# Editing an antibody against a nuclear transport factor 2 family protein

The target is a nuclear transport factor 2 family protein from Noviherbaspirillum. The site spans helix, strand and loop, and mixes charged and hydrophobic side chains.

Target sequence: MYGFELCRQYQDAINKGNLEQIMTLFAENASVSAPLTGRSTARKFHEWLFGTTKETITRLRCVFQSLDNNASLAMQLHYTWILNNGKTLEFDGVMIFEFSADRKTISKLTIIYDTEPIRTHVSQHALAAIR

Starting antibody Fv: VH: EVKLHQSGAELVNPGASVKISCKAPGYTIANNFMEWVKQRPGHGLEWIGEINMKKGVTNYNEKFKDKATFTADTSSNTAYMQLSSLTSDDSAVYYCAKKQARYWGQGTTVTVSS VL: DIELTQSPSSMYASLGERVTITCKASQDITIQVNWFQQKPGKSPKTLIYHATNLGDGVPSRFSGSGSGQDYSLIISSLEFEDMGIYYCLQYYDNPLTFGGGTKLELK

Modelled complex:
């Protein structure tokens, strides 16, 4: 399964909260498309994430592979976010990974989850900063 | 693996102050908080509070708000805890920790002479 | 403050035995529990975080389970090096609080 090891390394780096380790996994011009924040660079997105949360933990539920030749992967995850004010948010979501041509880095990450239970807890200033 | 390095043991007089340091690794850890924990025999472990090392925001356990003061130096990735007006009750091992007490320093023993 | 009650407070167990240590919270803490081990004169070493996640470099004989108010640390087959004191802690709400500890001794 192409890229599965890279996706697992990313999940581990997120759970450790190591920004520089995360950035080694992304291509130089890689993007992240996510709810609340839209499209941004991988660095800017993860800086926002770690500035907004004390803790981000993901737990893998299932892995899917695309049927096309591009070999995209999706991870179905359970998220736990502990916000800087101590509030805990739990929700399910999907991460969709696209890879560089050499398959050594992530070129695009698309994150999908329901924002309704989350939106009122995320600062408007934090959202504006990433845009 | 996150490795936190604390300053050495302290022997101090009653009424004095002591300042303990805790250095985080040079690479950036996403959670910006450094936490402090007190351990004494018979009293278990007690969370003293935390400081956001980037923004300087502090959250103190109410029990320690008049005893402990947190500061941080972001350029050196070092957090500090000052304990004031020391009494024998302050004799303990003090730990720094990160990621909601997932990673622990080696501990700093403070002994307040009688 | 959220109170954590560990059981048992101490125990003896034999090499190879399955060991279970429990931690009960005074309220639902939604799996925001760490387990750590402390050996005499040593700093704490996290074994399990977020109730079930194995810490870095921790042997697979350690596992965690639970939900709501009730959590367990399990050692599937006890080894000599597993002697020490085991603690749970919660980070659902400030202040962070700790269980009273479970001293594990070999027979």
């Amino acid at each position: 399964m192409y890229g599965f090891e890279l996706c697992r390394q990313y999940q581990d780096a997120i759970n450790k909260g190591n920004l520089e380790q995360i950035m080694t996994l992304f291509a130089e011009n890689a993007s992240v498309s996510a709810p609340l924040t839209g499209r941004s660079t991988a660095r800017k997105f993860h800086e926002w994430l770690f500035g907004t949360t004390k803790e981000t933990i993901t737990r893998l539920r299932c892995v899917f592979q695309s049927l096309d030749n591009n070999a995209s992967l999706a991870m179905q995850l359970h998220y736990t976010w502990i916000l800087n004010n101590g509030k805990t948010l739990e929700f399910d979501g999907v991460m969709i990974f696209e890879f560089s041509a050499d398959r050594k880095t992530i070129s695009k990450l698309t994150i999908i989850y329901d924002t309704e239970p989350i939106r009122t807890h995320v600062s408007q200033h934090a959202l504006a900063a990433i845009r | 693996e996150v490795k936190l390095h604390q300053s050495g043991a302290e022997l101090v007089n009653p009424g004095a102050s002591v300042k303990i340091s805790c250095k985080a690794p040079g690479y950036t850890i996403a959670n910006n908080f450094m936490e402090w924990v007190k351990q004494r025999p018979g009293h278990g472990l007690e969370w003293i509070g935390e400081i956001n090392m980037k923004k300087g925001v502090t959250n103190y356990n109410e029990k320690f708000k008049d005893k402990a003061t947190f500061t941080a130096d972001t350029s050196s990735n070092t957090a500090y805890m000052q304990l004031s007006s020391l009494t024998s009750d302050d004799s303990a091992v003090y730990y720094c920790a990160k990621k909601q007490a997932r990673y622990w320093g080696q501990g700093t023993t403070v002994t307040v002479s009688s | 403050d959220i109170e954590l009650t560990q059981s048992p407070s101490s125990m003896y167990a034999s090499l190879g035995e399955r060991v279970t240590i429990t931690c009960k919270a005074s309220q639902d803490i939604t799996i925001q529990v760490n387990w750590f081990q402390q050996k005499p004169g040593k700093s704490p070493k996290t074994l399990i975080y977020h109730a079930t996640n194995l810490g870095d470099g921790v042997p697979s004989r350690f596992s965690g389970s639970g939900s709501g108010q009730d959590y367990s640390l399990i050692i599937s087959s006890l080894e000599f090096e597993d002697m020490g004191i085991y603690y749970c802690l919660q980070y659902y709400d400030n202040p962070l609080t700790f269980g009273g500890g479970t001293k594990l001794e070999l027979k």

Residues are numbered sequentially along each chain. All structures and outcomes here come from computation, not experiment. Each trial edits the baseline, the best design so far.

## Trial 1

Heavy A30 contacts target G17 and F50; light N94 grazes target K54. Is heavy A30E/light N94Q predicted to make the binder stickier?

Prediction: No, about equally sticky, so the baseline stays. Heavy E30 trades target G17 for L19 and keeps F50, while light Q94 remains peripheral.

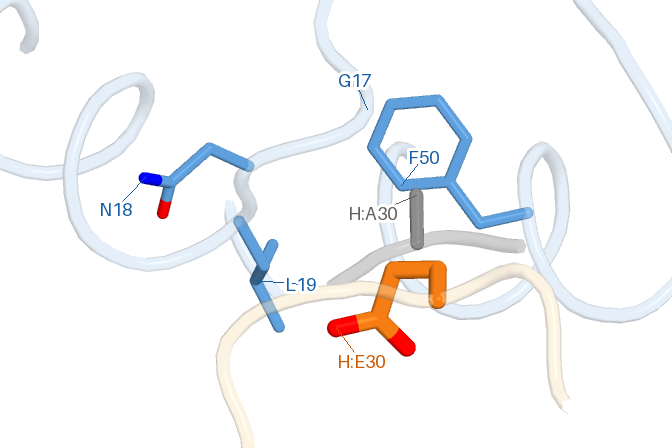
Heavy A30E near target G17, L19 and F50, with the old side chain gray, the new orange and the target blue. Throughout, dashed lines are the polar contacts of just the one model drawn; some don't hold up in repeat predictions, and the text doesn't count them.

## Trial 2

Heavy F33, in CDR-H1, rests against target K54. Will modelled binding be less tight after heavy F33L?

Prediction: No, tighter, and this becomes the baseline. Leucine only brushes target K54, which also loses its bonds to heavy N31 and E50. Light I31 gains contact with target E90, but the contacts do not explain the improvement.

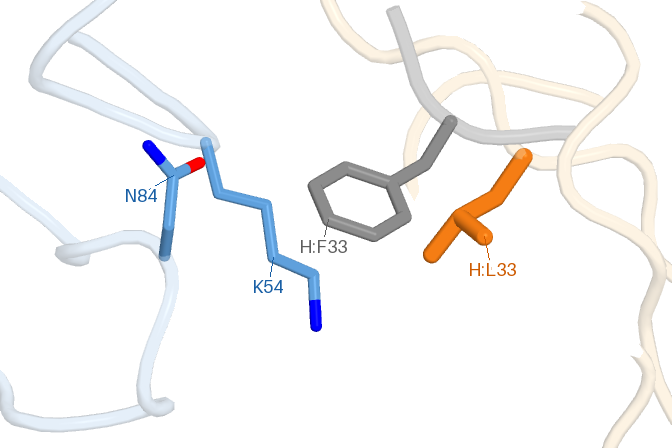
Heavy F33L beside target K54 and N84.

## Trial 3

Heavy Y103 grazes target K16; light Q32 touches target I82 and hydrogen-bonds to T88. Is heavy Y103R/light Q32K a poorer predicted binder than the baseline?

Prediction: Yes, far poorer, and it is dropped. No reliable placement emerges. Positive charge beside target K16 or hydrophobic I82 could be responsible.

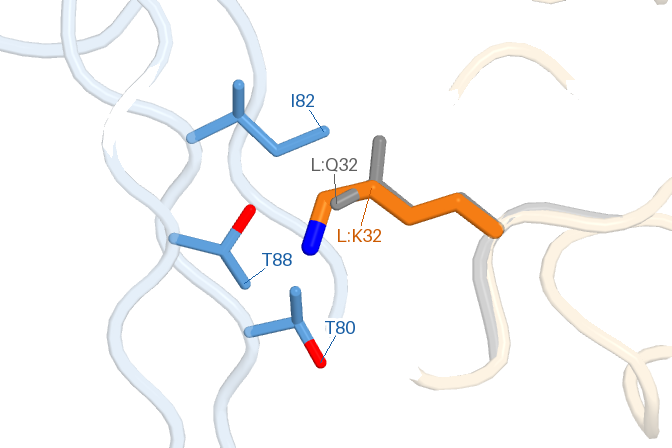
Light Q32K, overlaid on the earlier pose, near target T80, I82 and T88.

## Trial 4

Heavy L33 skims target K54; light L54 has no lasting target contact. Which better describes heavy L33W/light L54F in the model: stronger or weaker than the baseline?

Prediction: Stronger, and both edits carry forward. Tryptophan lies against target K54 and hydrogen-bonds to N84, and heavy E50 regains its salt bridge with K54. Light F54 stays out of contact, so the indole, with its broad face and hydrogen-bond donor, is the likelier contributor.

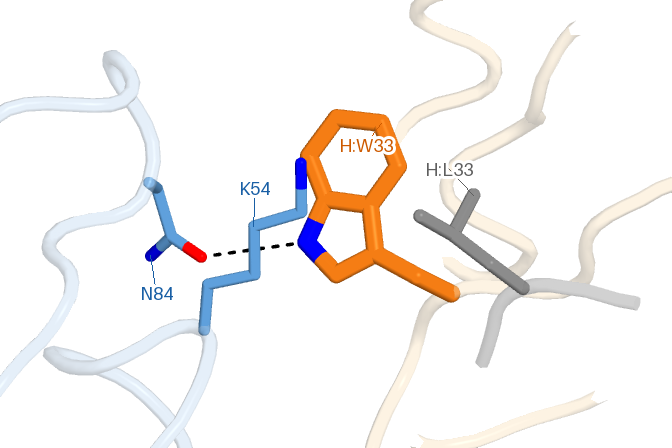
Heavy L33W beside target K54 and N84.

## Trial 5

Heavy R102 bonds to target E55 and the N15 backbone; light I31 leans on target R59. Should we expect heavy R102S/light I31G to be stickier?

Prediction: No, less sticky, so the baseline holds. Neither small replacement keeps a target contact. Losing arginine's salt bridge is a plausible cost, though the edits are not separated.

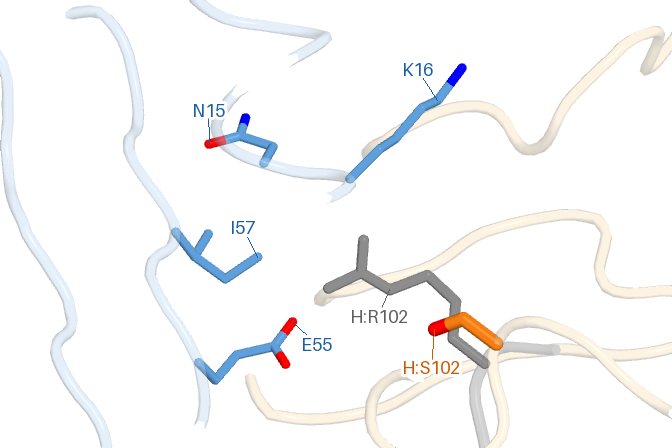
Heavy R102S near target N15, K16, E55 and I57.

## Trial 6

Heavy I29 grazes target K16 and G17; heavy K99 touches K16 and forms a salt bridge with target E55. Is the target predicted to be held less tightly after heavy I29D/K99E?

Prediction: Yes, much less tightly, and both edits are discarded. The model finds no dependable pose. Reversing the charge facing target E55 probably turns attraction into repulsion.

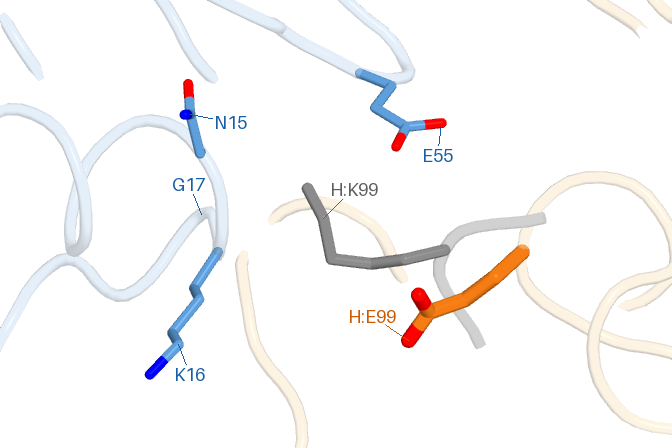
Heavy K99E near target N15, K16, G17 and E55.

## Trial 7

Heavy I29 lies at the interface's edge; light Y91 rests on target I82. Is heavy I29P/light Y91N computed to be a poorer binder?

Prediction: Yes, much poorer; the baseline stands. The pose moves, and asparagine scarcely reaches target I82. Removing an aromatic cover from that hydrophobic residue may hurt, as may proline's constraint on CDR-H1.

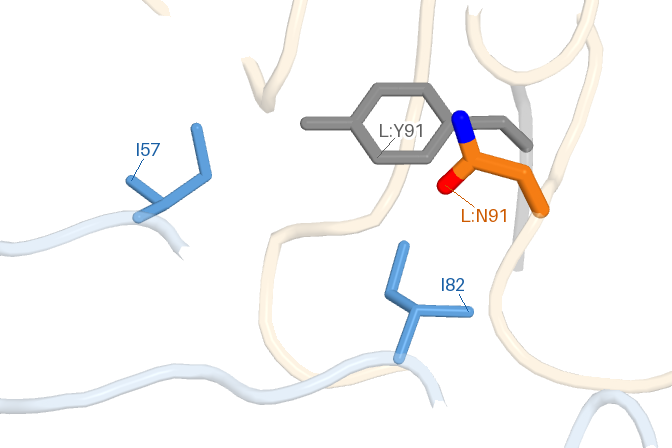
Light Y91N near target I57 and I82.

## Trial 8

Heavy W33 engages target K54 and N84; light I31 touches target R59. Is heavy W33F/light I31N a stronger or a weaker predicted binder?

Prediction: A weaker one, so it is set aside. Phenylalanine still meets target K54 but cannot hydrogen-bond to N84, and light N31 lets go of target R59. Either loss could matter.

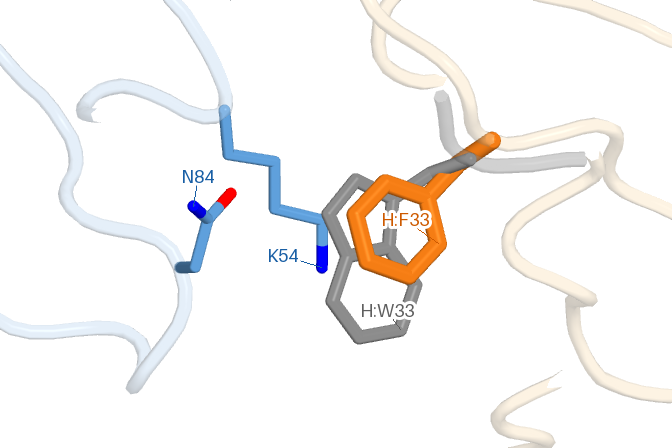
Heavy W33F beside target K54 and N84.

## Trial 9

Light Y49, a framework residue, covers target I57, while heavy W33 meets target K54 and N84. Does heavy W33F/light Y49T make the modelled binder stickier?

Prediction: No, far less sticky; neither edit stays. Threonine loses target I57, the pose changes, and heavy R102 loses both its bonds. The drop exceeds that in trial 8, which shares heavy W33F, suggesting that the tyrosine helps seat the antibody.

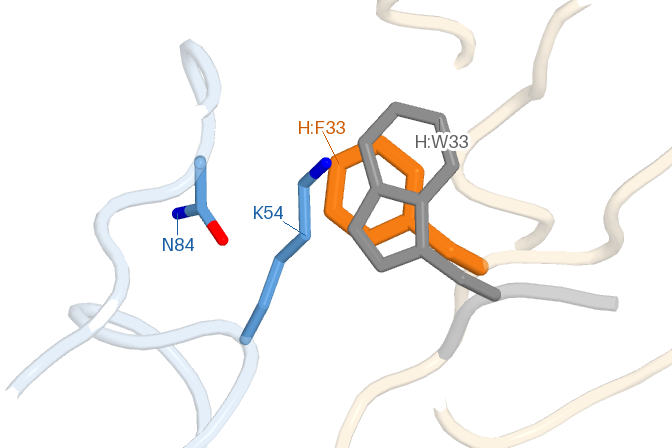
Heavy W33F with target K54 and N84.

## Trial 10

Heavy N31 hydrogen-bonds to the target K54 backbone; light I31 contacts target R59. Will predicted binding loosen after heavy N31S/light I31N?

Prediction: No, it tightens, giving a new baseline. Both original contacts fade, but heavy Y27 gains a backbone bond to target E20, heavy Q100 meets target K54, and light Q32 bonds to target T88. The smaller serine may let neighbours settle, though the cause is uncertain.

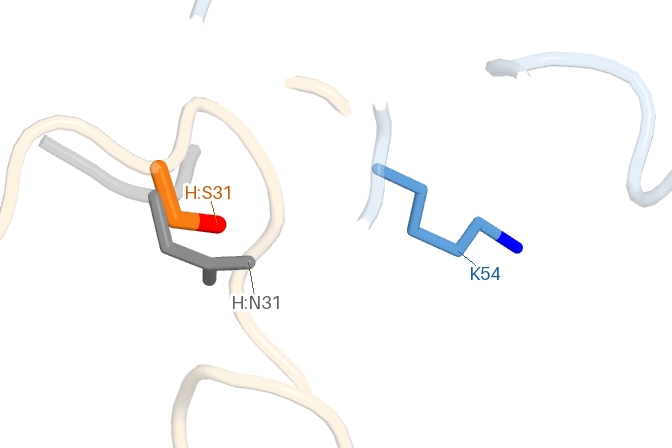
Heavy N31S beside target K54.

## Trial 11

Heavy N52 brushes target N84; heavy K99 pairs with target E55. Is heavy N52W/K99R expected to be a poorer binder?

Prediction: No, an equivalent one, and the baseline remains. Tryptophan adds contact with target N84 without evident benefit. Arginine preserves the salt bridge, suggesting that either positive side chain serves.

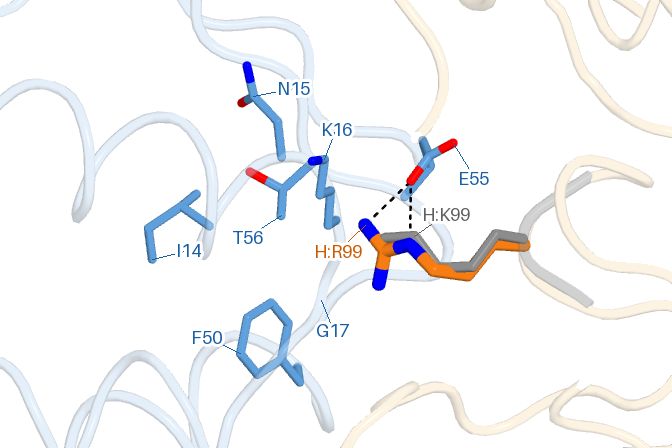
Heavy K99R near target N15, K16 and E55.

## Trial 12

Light T30 only just reaches target E90. Does the model make light T30H stronger or weaker?

Prediction: Neither; it binds equivalently and is not kept. Histidine is just as marginal, which probably explains the indifference.

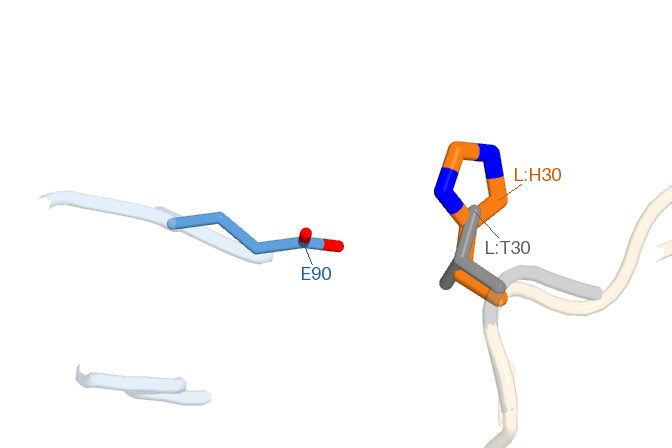
Light T30H beside target E90.

## Trial 13

Heavy A30 contacts target G17 and F50; heavy R102 bonds to target N15 and E55. Is heavy A30E/R102Y predicted to be stickier?

Prediction: No, less sticky; the baseline continues. Glutamate keeps alanine's contacts and adds target L19, whereas tyrosine merely grazes target K16. Since heavy A30E was tolerated in trial 1, the lost arginine is the likelier cause.

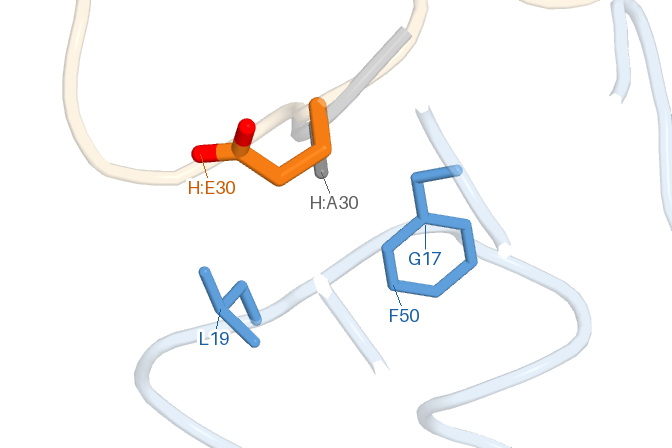
Heavy A30E near target G17, L19 and F50.

## Trial 14

Heavy N32 skims target F50 and G51; heavy K99 bridges to target E55. Will the computed hold be looser after heavy N32W/K99Q?

Prediction: Yes, far looser, so both edits go. Tryptophan gains no real contact, and neutral glutamine cannot form the salt bridge. Alongside trials 6 and 11, this points to a need for positive charge at heavy 99.

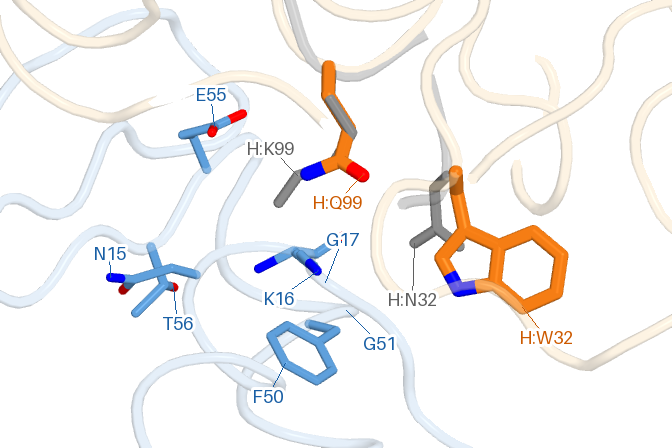
Heavy N32W/K99Q near target K16, F50, G51 and E55.

## Trial 15

Heavy Y27 touches target E20 and bonds to its backbone; light Q32 hydrogen-bonds to target T88. Is heavy Y27M/light Q32L a poorer predicted binder?

Prediction: Yes, poorer, and it is not retained. Leucine nestles against target T80, I82 and T88, but methionine disengages and the antibody shifts. The added hydrophobic contact apparently cannot offset the lost hydrogen bonds.

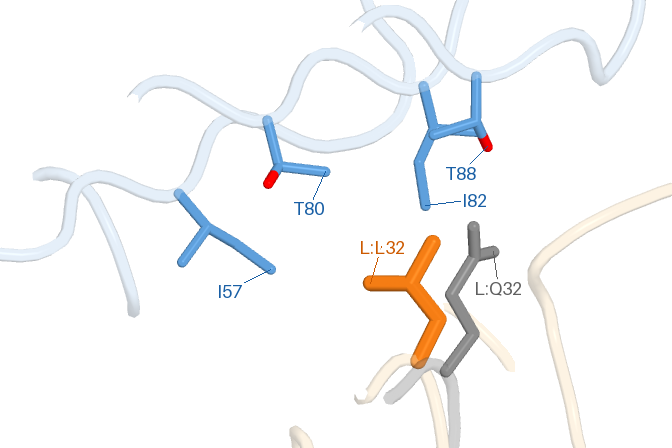
Light Q32L near target T80, I82 and T88.

## Trial 16

Heavy Q100, in CDR-H3, lies against target K54. Should we expect heavy Q100D to bind more strongly or more weakly?

Prediction: Much more weakly, leaving the baseline unchanged. Aspartate forms a salt bridge with target K54 but also sits close to target E55. Repulsion there likely outweighs the new pairing.

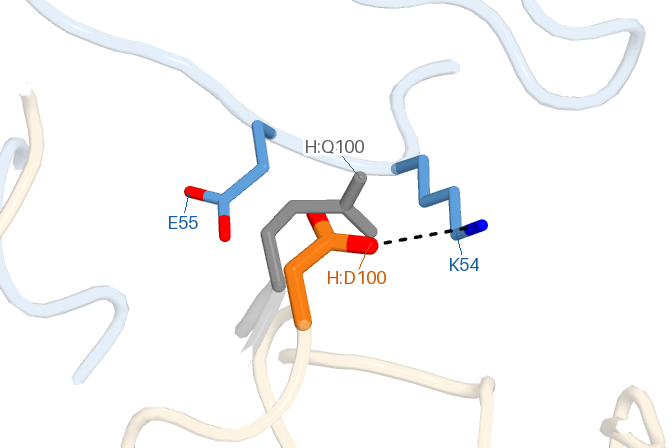
Heavy Q100D beside target K54 and E55.

## Trial 17

Light N31 has no stable target contact; light N53 grazes target N15 and I57. Does light N31D/N53F make the binder stickier in the model?

Prediction: Yes, stickier, and both edits are kept. Aspartate forms a salt bridge with target R59, phenylalanine covers target I57 and R59, and light H50 and T52 add hydrogen bonds to R59. Both opposite charge and an aromatic face suit arginine, so either edit may contribute.

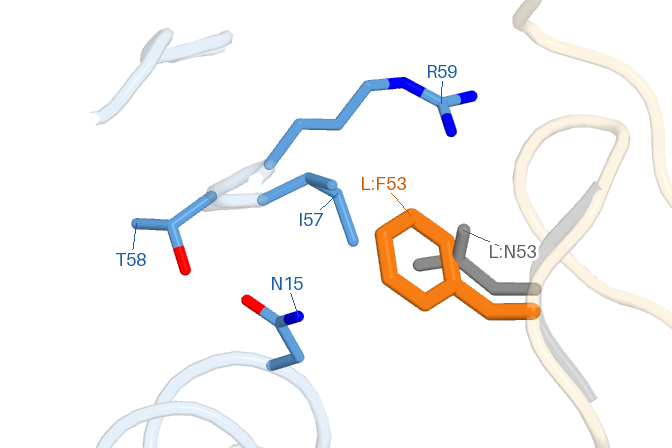
Light N53F near target N15, I57 and R59.

## What this target wants

The best design carries heavy N31S/F33W and light I31D/N53F/L54F relative to the start. It is predicted to bind far better, with a confidently modelled interface.

Final sequence: VH: EVKLHQSGAELVNPGASVKISCKAPGYTIASNWMEWVKQRPGHGLEWIGEINMKKGVTNYNEKFKDKATFTADTSSNTAYMQLSSLTSDDSAVYYCAKKQARYWGQGTTVTVSS VL: DIELTQSPSSMYASLGERVTITCKASQDITDQVNWFQQKPGKSPKTLIYHATFFGDGVPSRFSGSGSGQDYSLIISSLEFEDMGIYYCLQYYDNPLTFGGGTKLELK

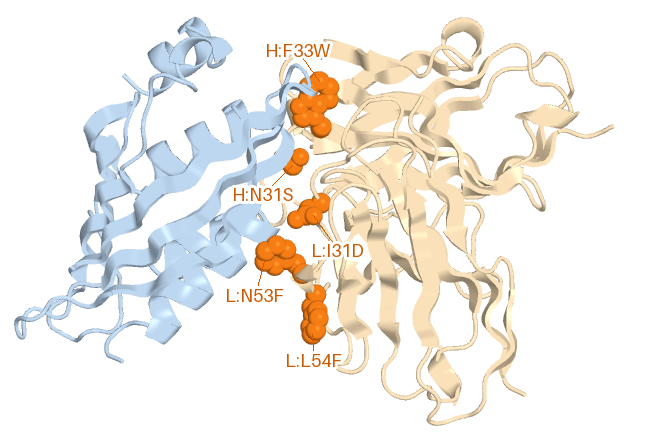
The final complex, with the target pale blue, the binder pale orange and changed side chains as orange spheres.

The predictions favor positive side chains facing target E55: lysine or arginine at heavy 99, and arginine at heavy 102. Beside target K54 and N84, they favor tryptophan at heavy 33, supported by heavy E50's salt bridge and neutral Q100.

On the light chain, they favor aromatics at 49, 53 and 91 over target I57 and I82, aspartate at 31 facing target R59, and glutamine at 32 bonding to target T88. Heavy Y27 and A30 hold the target's G17 to L19 stretch through backbone bonds.

The predictions argue against removing positive charge or adding acid near target E55, and against shrinking light Y49 or Y91. Most of these edits were tested in pairs, so their individual effects remain inferences.